# Nanobody variants against a Stenotrophomonas helix-turn-helix domain-containing protein

Target sequence: MLTEFGKALRKLRIDFSLTLGGLGELLGVSAAFLSAVETGRKPVPSNLLAKLQSQLPIGQETLRSLEVAAAKQMNEVVVGLGSQRNDRARELAVAFARRFDTMDAEEVEKMFAQLDKLK

Starting nanobody (VHH) sequence: EVQLVESGGGLVQPGGSLTLSCAASGFTVPIDIMAWYRQAPGKKRELVAGIDDFGFTSYADSVKGRFTISRDNAKNSVYLQMNSLRAEDTAVYYCAALVSDPSRGGPSKEYWGQGTLVTVSS

Folding the sequences together gives this model.
Amino acid sequence: MLTEFGKALRKLRIDFSLTLGGLGELLGVSAAFLSAVETGRKPVPSNLLAKLQSQLPIGQETLRSLEVAAAKQMNEVVVGLGSQRNDRARELAVAFARRFDTMDAEEVEKMFAQLDKLK
Amino acid sequence: EVQLVESGGGLVQPGGSLTLSCAASGFTVPIDIMAWYRQAPGKKRELVAGIDDFGFTSYADSVKGRFTISRDNAKNSVYLQMNSLRAEDTAVYYCAALVSDPSRGGPSKEYWGQGTLVTVSS
């Protein structure tokens, strides 16, 4: 059975005329690994969406849909700090990661509200 | 020898319906994706609808709700039911098949039919 993310990947492959093997080559993973991701036997790798976005001209709405589906099937999300030159922003990322596992539903919604205010 | 043969094209009035068929033969490996593309004069070829080996489908926004793709894996055939046809649907429609490369290198092989003309005109 395909997961939500698996269904989204299948639509993407059809839209971009890619076989499973072709998509695997673009993403640097085997066809077997992708099949396992599509069926929920493996989690979505943390860098997969960034690779998809760098390799294919994915529209913003499609990317958002992929992010929602992937979040349900990920074990981790990685925030790269190499391009961030603001020490307070780097501190924020570390503090957020430490706090995240214990956020309750109310705190999560407050964070979404703050993110919605950003441009 | 690998062959894709389209049929079902023709002249139809706006609001009419047509069913396109494509029979694939000569394939020694399973076909991953079968799809219909179209190309109007002076336009780029565009995906109309595609269907994978599990029956999952994708449609261009311009044809959603009007066209239906279906596939018969036993016959290696793909069909496009086109309803509520419009003048802008006039194009040569091409059947395509994508197969996996056994070596798992990039996009394997794309096979294309010769095309079938659909003309929507009063």
């Amino acid at each position: 059975m395909l997961t939500e993310f698996g269904k989204a990947l299948r639509k993407l492959r059809i839209d971009f005329s890619l076989t499973l093997g072709g998509l695997g080559e673009l993403l640097g993973v085997s066809a077997a690994f992708l099949s396992a991701v599509e069926t929920g036997r493996k989690p979505v790798p943390s860098n997969l969406l960034a690779k998809l976005q760098s390799q294919l001209p994915i529209g913003q709405e499609t990317l958002r849909s992929l992010e929602v589906a992937a979040a349900k099937q990920m074990n981790e999300v990685v925030v790269g700090l190499g391009s961030q030159r603001n020490d307070r922003a780097r501190e924020l990322a570390v503090a957020f990661a430490r706090r995240f596992d214990t956020m309750d539903a109310e705190e999560v919604e407050k964070m979404f509200a703050q993110l919605d205010k950003l441009k | 020898e690998v062959q894709l043969v389209e049929s079902g094209g023709g002249l139809v009035q706006p609001g009419g319906s047509l069913t396109l068929s494509c029979a694939a033969s000569g394939f020694t490996v399973p076909i991953d994706i079968m799809a219909w593309y179209r190309q109007a004069p002076g336009k780029k070829r565009e995906l109309v609808a595609g269907i994978d080996d599990f029956g999952f489908t994708s449609y261009a926004d311009s044809v959603k709700g009007r066209f239906t793709i279906s596939r018969d894996n036993a016959k290696n055939s793909v069909y496009l039911q086109m309803n509520s046809l419009r003048a802008e649907d006039t194009a040569v429609y091409y059947c395509a098949a994508l197969v996996s490369d056994p070596s798992r290198g990039g996009p394997s092989k794309e096979y294309w039919g010769q095309g079938t003309l659909v003309t929507v005109s009063s």

The site comprised a helical stretch of the target from Lys7 to Asp15, the loop from Ser17 to Thr19 and the beginning of the next helix. In the starting binder, CDR1 Asp32 formed a salt bridge with target Arg13, while CDR2 Asp52 and Asp53 paired with target Arg10. Binder Ile33 and Leu47 lay against target Ile14, and framework Tyr37 hydrogen-bonded to target Ser17.

All structures and changes in binding were computed, not measured. Residues are numbered sequentially along each chain, not by an antibody scheme. The parent sequence in each round was the best design up to that point.

Round 1. The p.Asp52Ile + p.Gly106Tyr variant was predicted to perform far worse than the parent sequence and was dropped. Binder Asp52 had paired with target Arg10, and CDR3 Gly106 had grazed target Gly22 and Glu25. The variant could not be placed reliably. A tyrosine may have crowded the helix, or a β-branched isoleucine may have fitted CDR2 poorly.

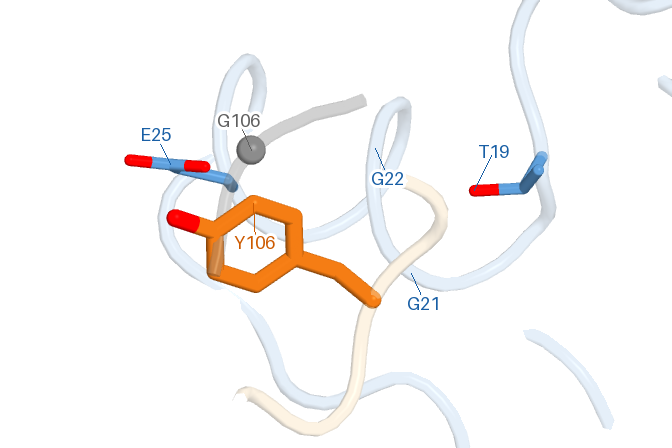
Binder p.Gly106Tyr, overlaid on the parent pose near target Thr19, Gly21, Gly22 and Glu25, with the old residue gray, the new one orange and the target's residues blue. Dashes in these pictures mark polar contacts in a single prediction; the discussion ignores those that don't recur across predictions.

Round 2. The p.Asp53Leu + p.Val99Trp variant was expected to lose affinity and was not kept. Binder Asp53 had formed a salt bridge with target Arg10, whereas CDR3 Val99 had only brushed target Thr19. No dependable binding mode emerged. Either the lost charge pair or the bulk of tryptophan could have been responsible.

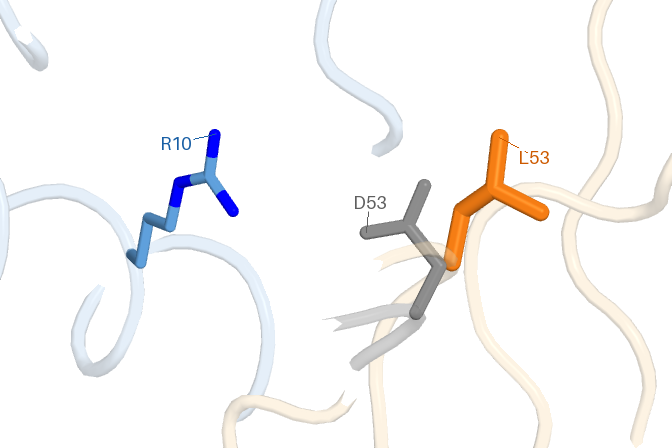
Binder p.Asp53Leu beside target Arg10.

Round 3. Modelling indicated that p.Phe56Tyr left the interface about as strong as before, and the parent sequence was retained. Binder Phe56 had rested against target Lys7, Arg10 and Lys11, of which tyrosine kept only Lys7. Either aromatic ring apparently sufficed beside these long side chains, with no evident benefit from the hydroxyl.

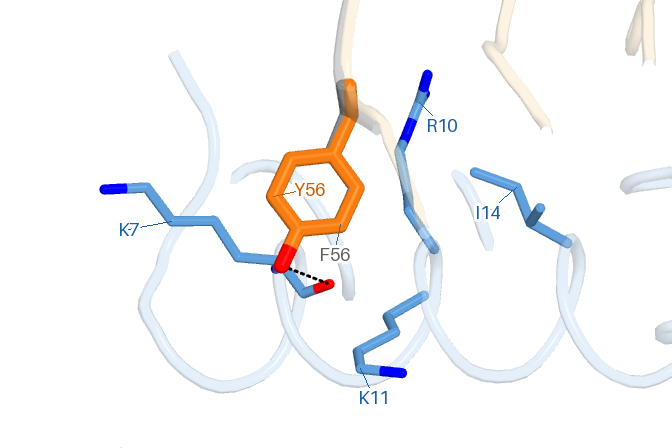
Binder p.Phe56Tyr with target Lys7, Arg10, Lys11 and Ile14.

Round 4. The p.Ile51Asp + p.Asp53Thr variant performed far worse in the predictions and was discarded. Binder Ile51 had made marginal contact with target Ile14, and binder Asp53 had paired with target Arg10. The variant's placement was uncertain. Threonine could not supply that charge, and an acid at hydrophobic position 51 may have destabilized the base of CDR2.

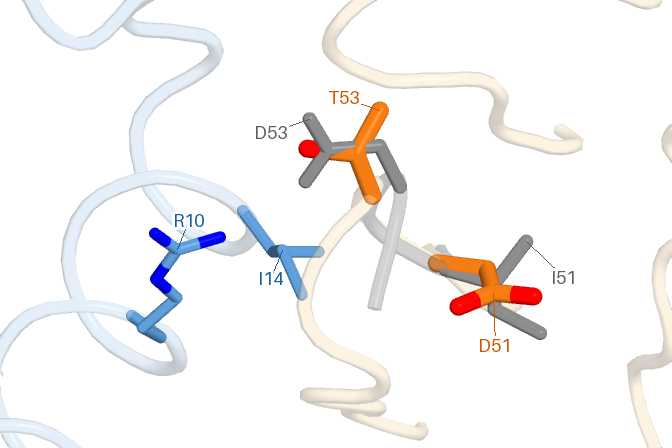
Binder p.Ile51Asp + p.Asp53Thr, overlaid on the parent pose near target Arg10 and Ile14.

Round 5. For p.Gly50Tyr + p.Ile51Val, a large loss of affinity was predicted, and the parent sequence stood. Both original residues had lightly touched target Ile14, and no reliable complex was obtained after the change. Since valine was a conservative replacement, crowding by tyrosine seemed the likelier cause, although neither mutation was tested alone.

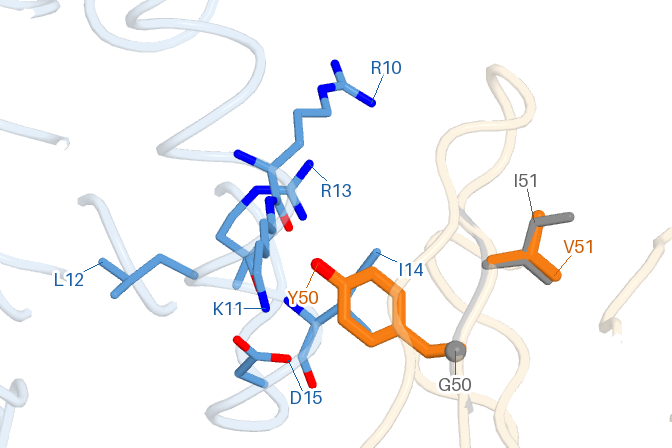
Binder p.Gly50Tyr + p.Ile51Val, overlaid on the parent pose beside target Arg10 through Asp15.

Round 6. In the model, p.Asp32Glu strengthened the interface, and the variant became the parent sequence. Like aspartate, binder Glu32 formed a salt bridge with target Arg13, lay against target Thr19 and hydrogen-bonded to the backbone of target Leu20. The unchanged contacts did not explain the gain, though the extra methylene may have let the carboxylate reach its partners with less strain.

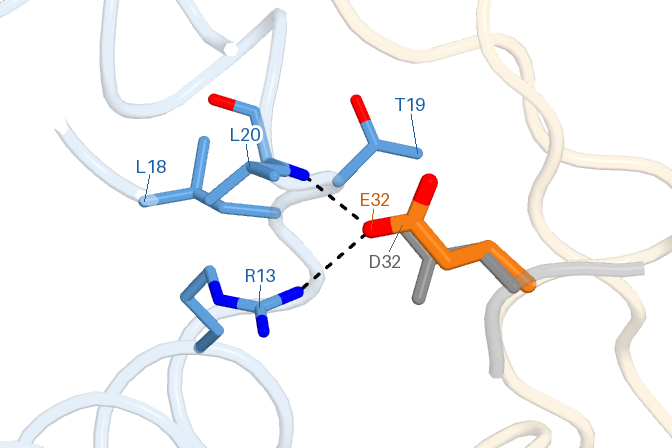
Binder p.Asp32Glu with target Arg13, Leu18, Thr19 and Leu20.

Round 7. The p.Leu98Thr + p.Pro107Arg variant was predicted to outperform the parent sequence and replaced it. Binder Leu98 had packed along target Ser17, Leu18 and Thr19, whereas threonine only skimmed Ser17 and Thr19. Binder Pro107 had rested on target Glu25, and arginine made only glancing contact with that residue and target Gly22. Elsewhere, binder Ile33, Leu47 and Phe56 gained packing with target Ser17, Asp15 and Leu2, respectively, while binder Ser108 lost its packing with target Thr19. A small resettling of the binder, or attraction between arginine and the target glutamate, may have helped.

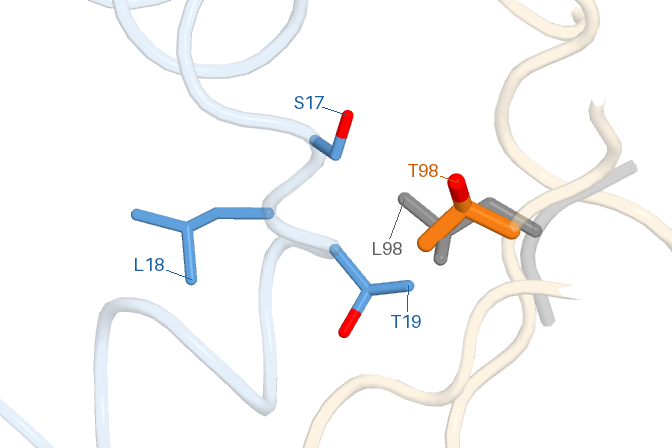
Binder p.Leu98Thr beside target Ser17, Leu18 and Thr19.

Round 8. The p.Glu32Thr + p.Thr98His variant was expected to lose much of its affinity and was set aside. Binder Glu32 had engaged target Arg13, Thr19 and Leu20, while binder Thr98 had barely reached the target loop. The variant had no well-defined pose. Short, neutral threonine probably could not replace the carboxylate, and histidine may have added a poor fit.

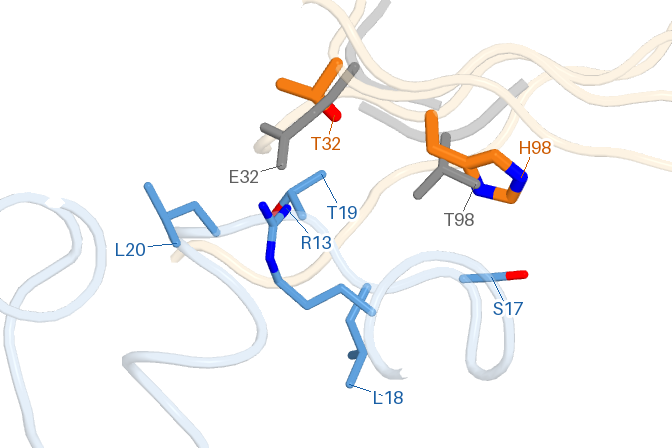
Binder p.Glu32Thr + p.Thr98His with target Arg13 and Ser17 through Leu20.

Round 9. Modelling indicated that p.Glu32Lys + p.Ile33Ala greatly weakened the interface, so neither mutation was kept. Binder Glu32 had paired with target Arg13, and binder Ile33 had contacted target Ile14 and Ser17. No trustworthy complex resulted. Lysine would be expected to repel the arginine, and alanine offered little surface for packing.

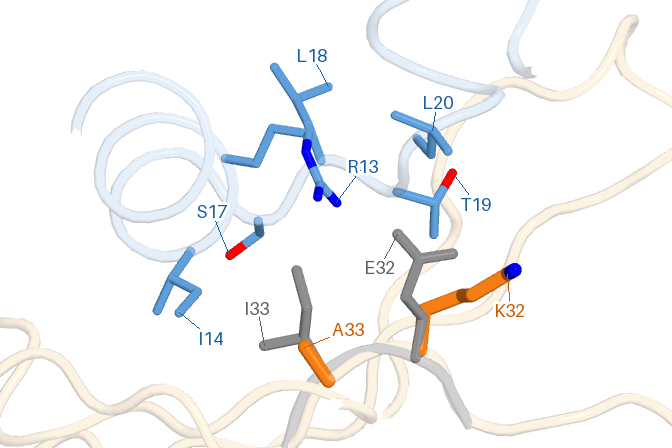
Binder p.Glu32Lys + p.Ile33Ala, overlaid on the parent pose near target Arg13, Ile14 and Ser17 through Leu20.

Round 10. The p.Phe56Tyr + p.Glu110Gln variant was predicted to perform on par with the parent sequence, which was retained. Binder Tyr56 kept contact with target Leu2 and Arg10 but lost target Lys7 and Lys11. CDR3 Gln110 preserved the hydrogen bond to target Ser17, though not the packing. An amide can hydrogen-bond to serine much as a carboxylate does, so the charge there appeared dispensable.

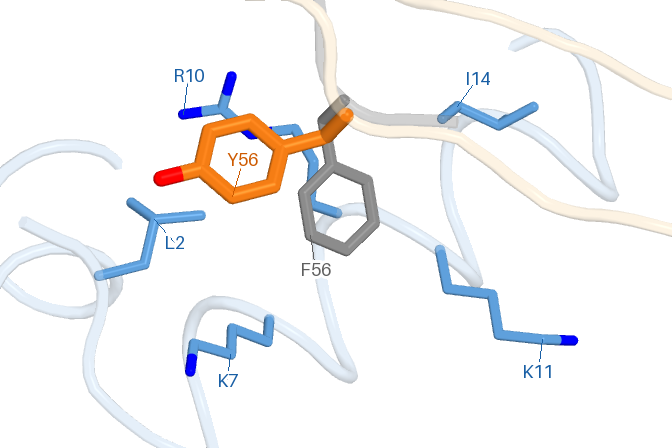
Binder p.Phe56Tyr with target Leu2, Lys7, Arg10, Lys11 and Ile14.

Round 11. The p.Asp52Leu + p.Ser100Asp variant gained predicted affinity and became the parent sequence. Binder Leu52 exchanged the salt bridge with target Arg10 for packing against target Arg10 and Ile14. Binder Asp100 stayed against target Thr19 without serine's hydrogen bond. Binder Ile33 shifted from target Ile14 to Leu18, and binder Phe56 from target Lys11 to Ile14. Binder Arg107 reached target Gly21, while binder Ser58 left target Ile14. Leucine plausibly suited the nonpolar surface of the isoleucine and the arginine stem, but its effect was not isolated.

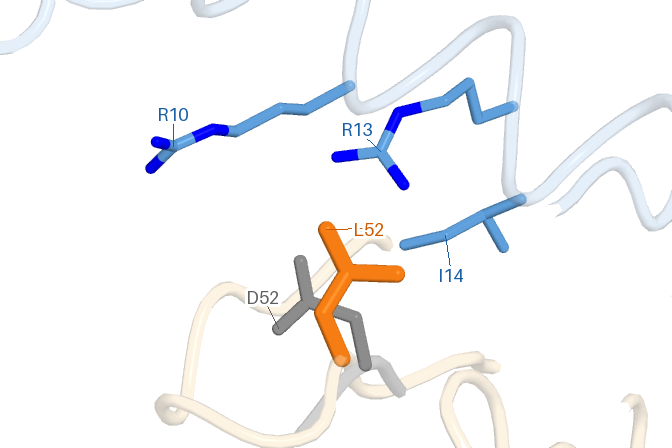
Binder p.Asp52Leu beside target Arg10, Arg13 and Ile14.

Round 12. In the model, p.Ile33Phe + p.Val99Met weakened the interface severely and was rejected. Binder Ile33 had sat against target Ser17 and Leu18, and binder Val99 had scarcely met target Thr19. The variant could not be positioned with confidence. A rigid ring may have been too large beside the target loop, although methionine could also have contributed.

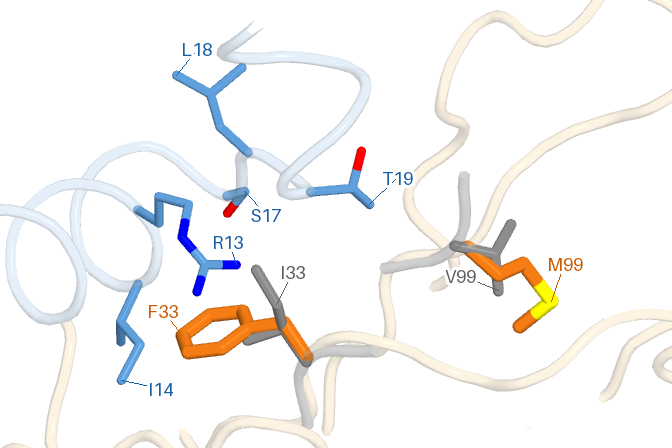
Binder p.Ile33Phe + p.Val99Met, overlaid on the parent pose near target Arg13, Ile14 and Ser17 through Thr19.

Round 13. The p.Ile33Thr + p.Arg107Ser variant was computed to perform far worse than the parent sequence and was dropped. Binder Ile33 had contacted target Ser17 and Leu18, and binder Arg107 had lain along target Gly21 and Glu25. No reliable pose was found. The smaller, polar replacements may have given up packing at both patches.

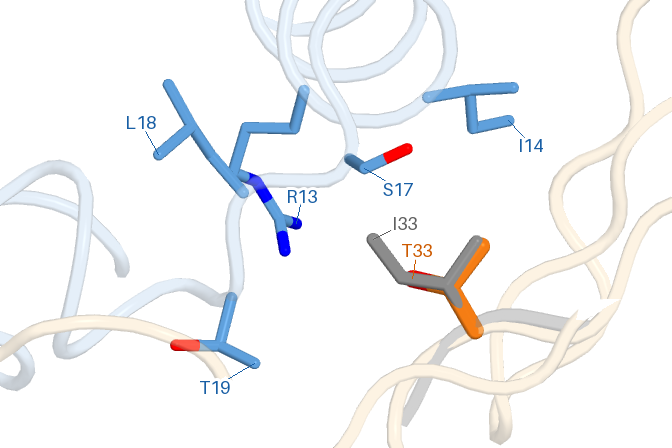
Binder p.Ile33Thr, overlaid on the parent pose near target Arg13, Ile14 and Ser17 through Thr19.

Round 14. For p.Leu52Pro + p.Phe54Tyr, predicted affinity fell sharply, and the parent sequence stood. Proline only grazed target Arg10 and Ile14, where leucine had packed. Binder Phe54 by then had no stable contact, whereas tyrosine packed against and hydrogen-bonded to target Arg10. CDR3 gained hydrogen bonds to target Thr19 and Gly22, but binder Ile33 moved from the target loop to Ile14, and binder Leu47 left target Asp15. The new bonds apparently could not offset lost packing or a distortion of CDR2 by proline.

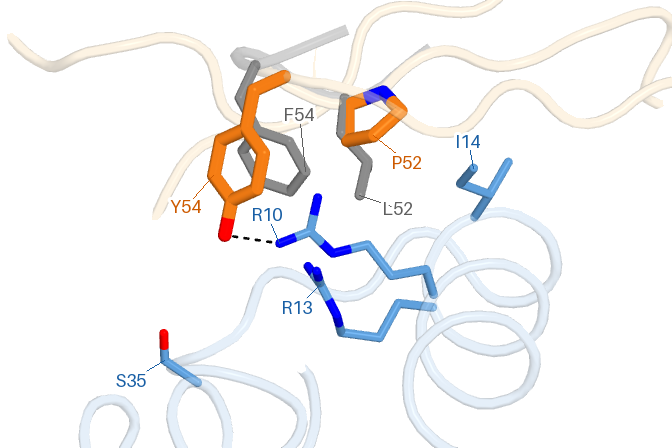
Binder p.Leu52Pro + p.Phe54Tyr with target Arg10, Arg13, Ile14 and Ser35.

Round 15. Modelling indicated that p.Leu52Asp + p.Ser108Leu greatly weakened the interface, and it was not carried forward. Binder Asp52 regained the salt bridge with target Arg10 and still contacted target Ile14, while binder Phe56 and Ser58 recovered contacts on that helix. Binder Leu108 remained against target Leu18 but lost serine's hydrogen bonds to the backbone and side chain of target Thr19, and binder Arg107 left target Gly21. The missing hydroxyl was a plausible cause, though reversing position 52 may also have been costly.

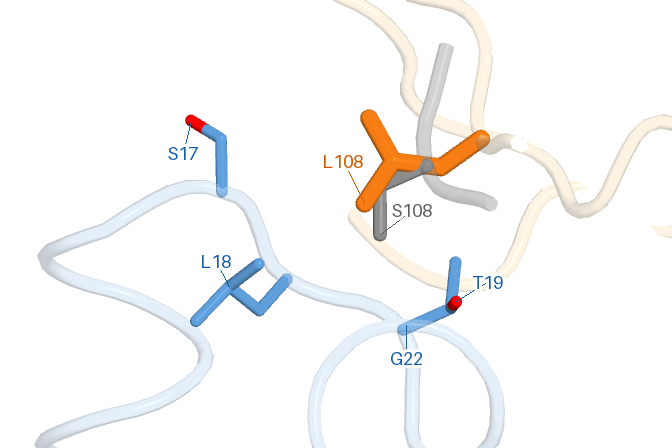
Binder p.Ser108Leu with target Ser17, Leu18, Thr19 and Gly22.

Round 16. The p.Ile33Met variant was predicted to perform far worse than the parent sequence and was discarded. Methionine lay against target Ile14 instead of target Ser17 and Leu18, and binder Leu47 lost contact with target Asp15. This single mutation suggested that hydrophobicity alone was insufficient at position 33 and that isoleucine's compact, branched shape mattered.

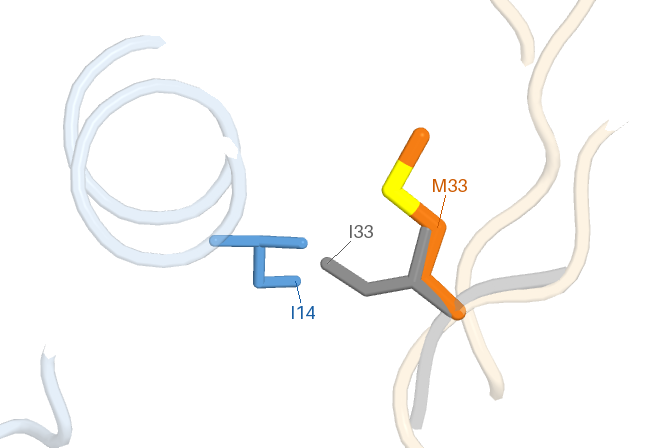
Binder p.Ile33Met beside target Ile14, with the parent overlaid on the variant's pose.

The best design overall came from round 11 and carried p.Asp32Glu + p.Asp52Leu + p.Leu98Thr + p.Ser100Asp + p.Pro107Arg. It was predicted to bind far better than the starting nanobody, with a confidently modelled interface.

Final sequence: EVQLVESGGGLVQPGGSLTLSCAASGFTVPIEIMAWYRQAPGKKRELVAGILDFGFTSYADSVKGRFTISRDNAKNSVYLQMNSLRAEDTAVYYCAATVDDPSRGGRSKEYWGQGTLVTVSS

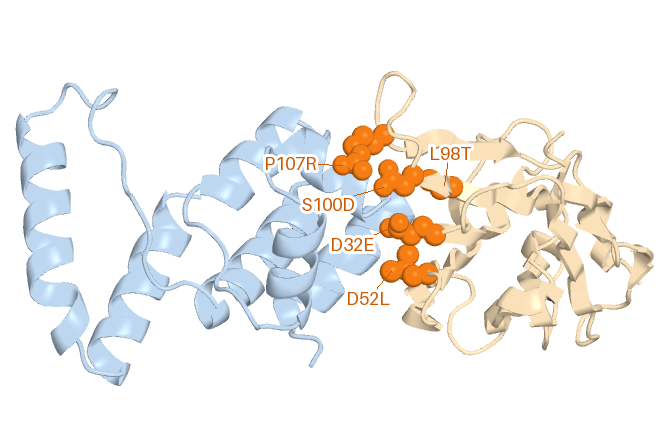
The final complex, with the target pale blue, the binder pale orange and side chains that differ from the start as orange spheres.

Against this target, the predictions favored an acid at binder position 32, glutamate over aspartate, to engage target Arg13 and the Leu20 backbone, with isoleucine beside it at position 33. Target Arg10 and Ile14 were best covered by binder Leu52 and an aromatic ring at position 56. The target loop was met by hydrogen-bonding groups: binder Tyr37 and Glu110 (or glutamine) at target Ser17, and binder Ser108 at target Thr19. Binder Leu47, Asp100 and Arg107 supplied further packing. Of the retained mutations, only p.Asp32Glu was assessed alone.

The predictions disfavored methionine at binder position 33 and, in paired mutations, smaller or aromatic residues there. Other disfavored pairs removed the acid at 32 or 53, placed isoleucine or proline at 52, replaced the glycine at 50 or 106 with tyrosine, enlarged Val99 or removed the Ser108 hydroxyl. Extra polar contacts to target Arg10 did not rescue predicted binding in variants that also gave up Leu52 and contacts with the target loop.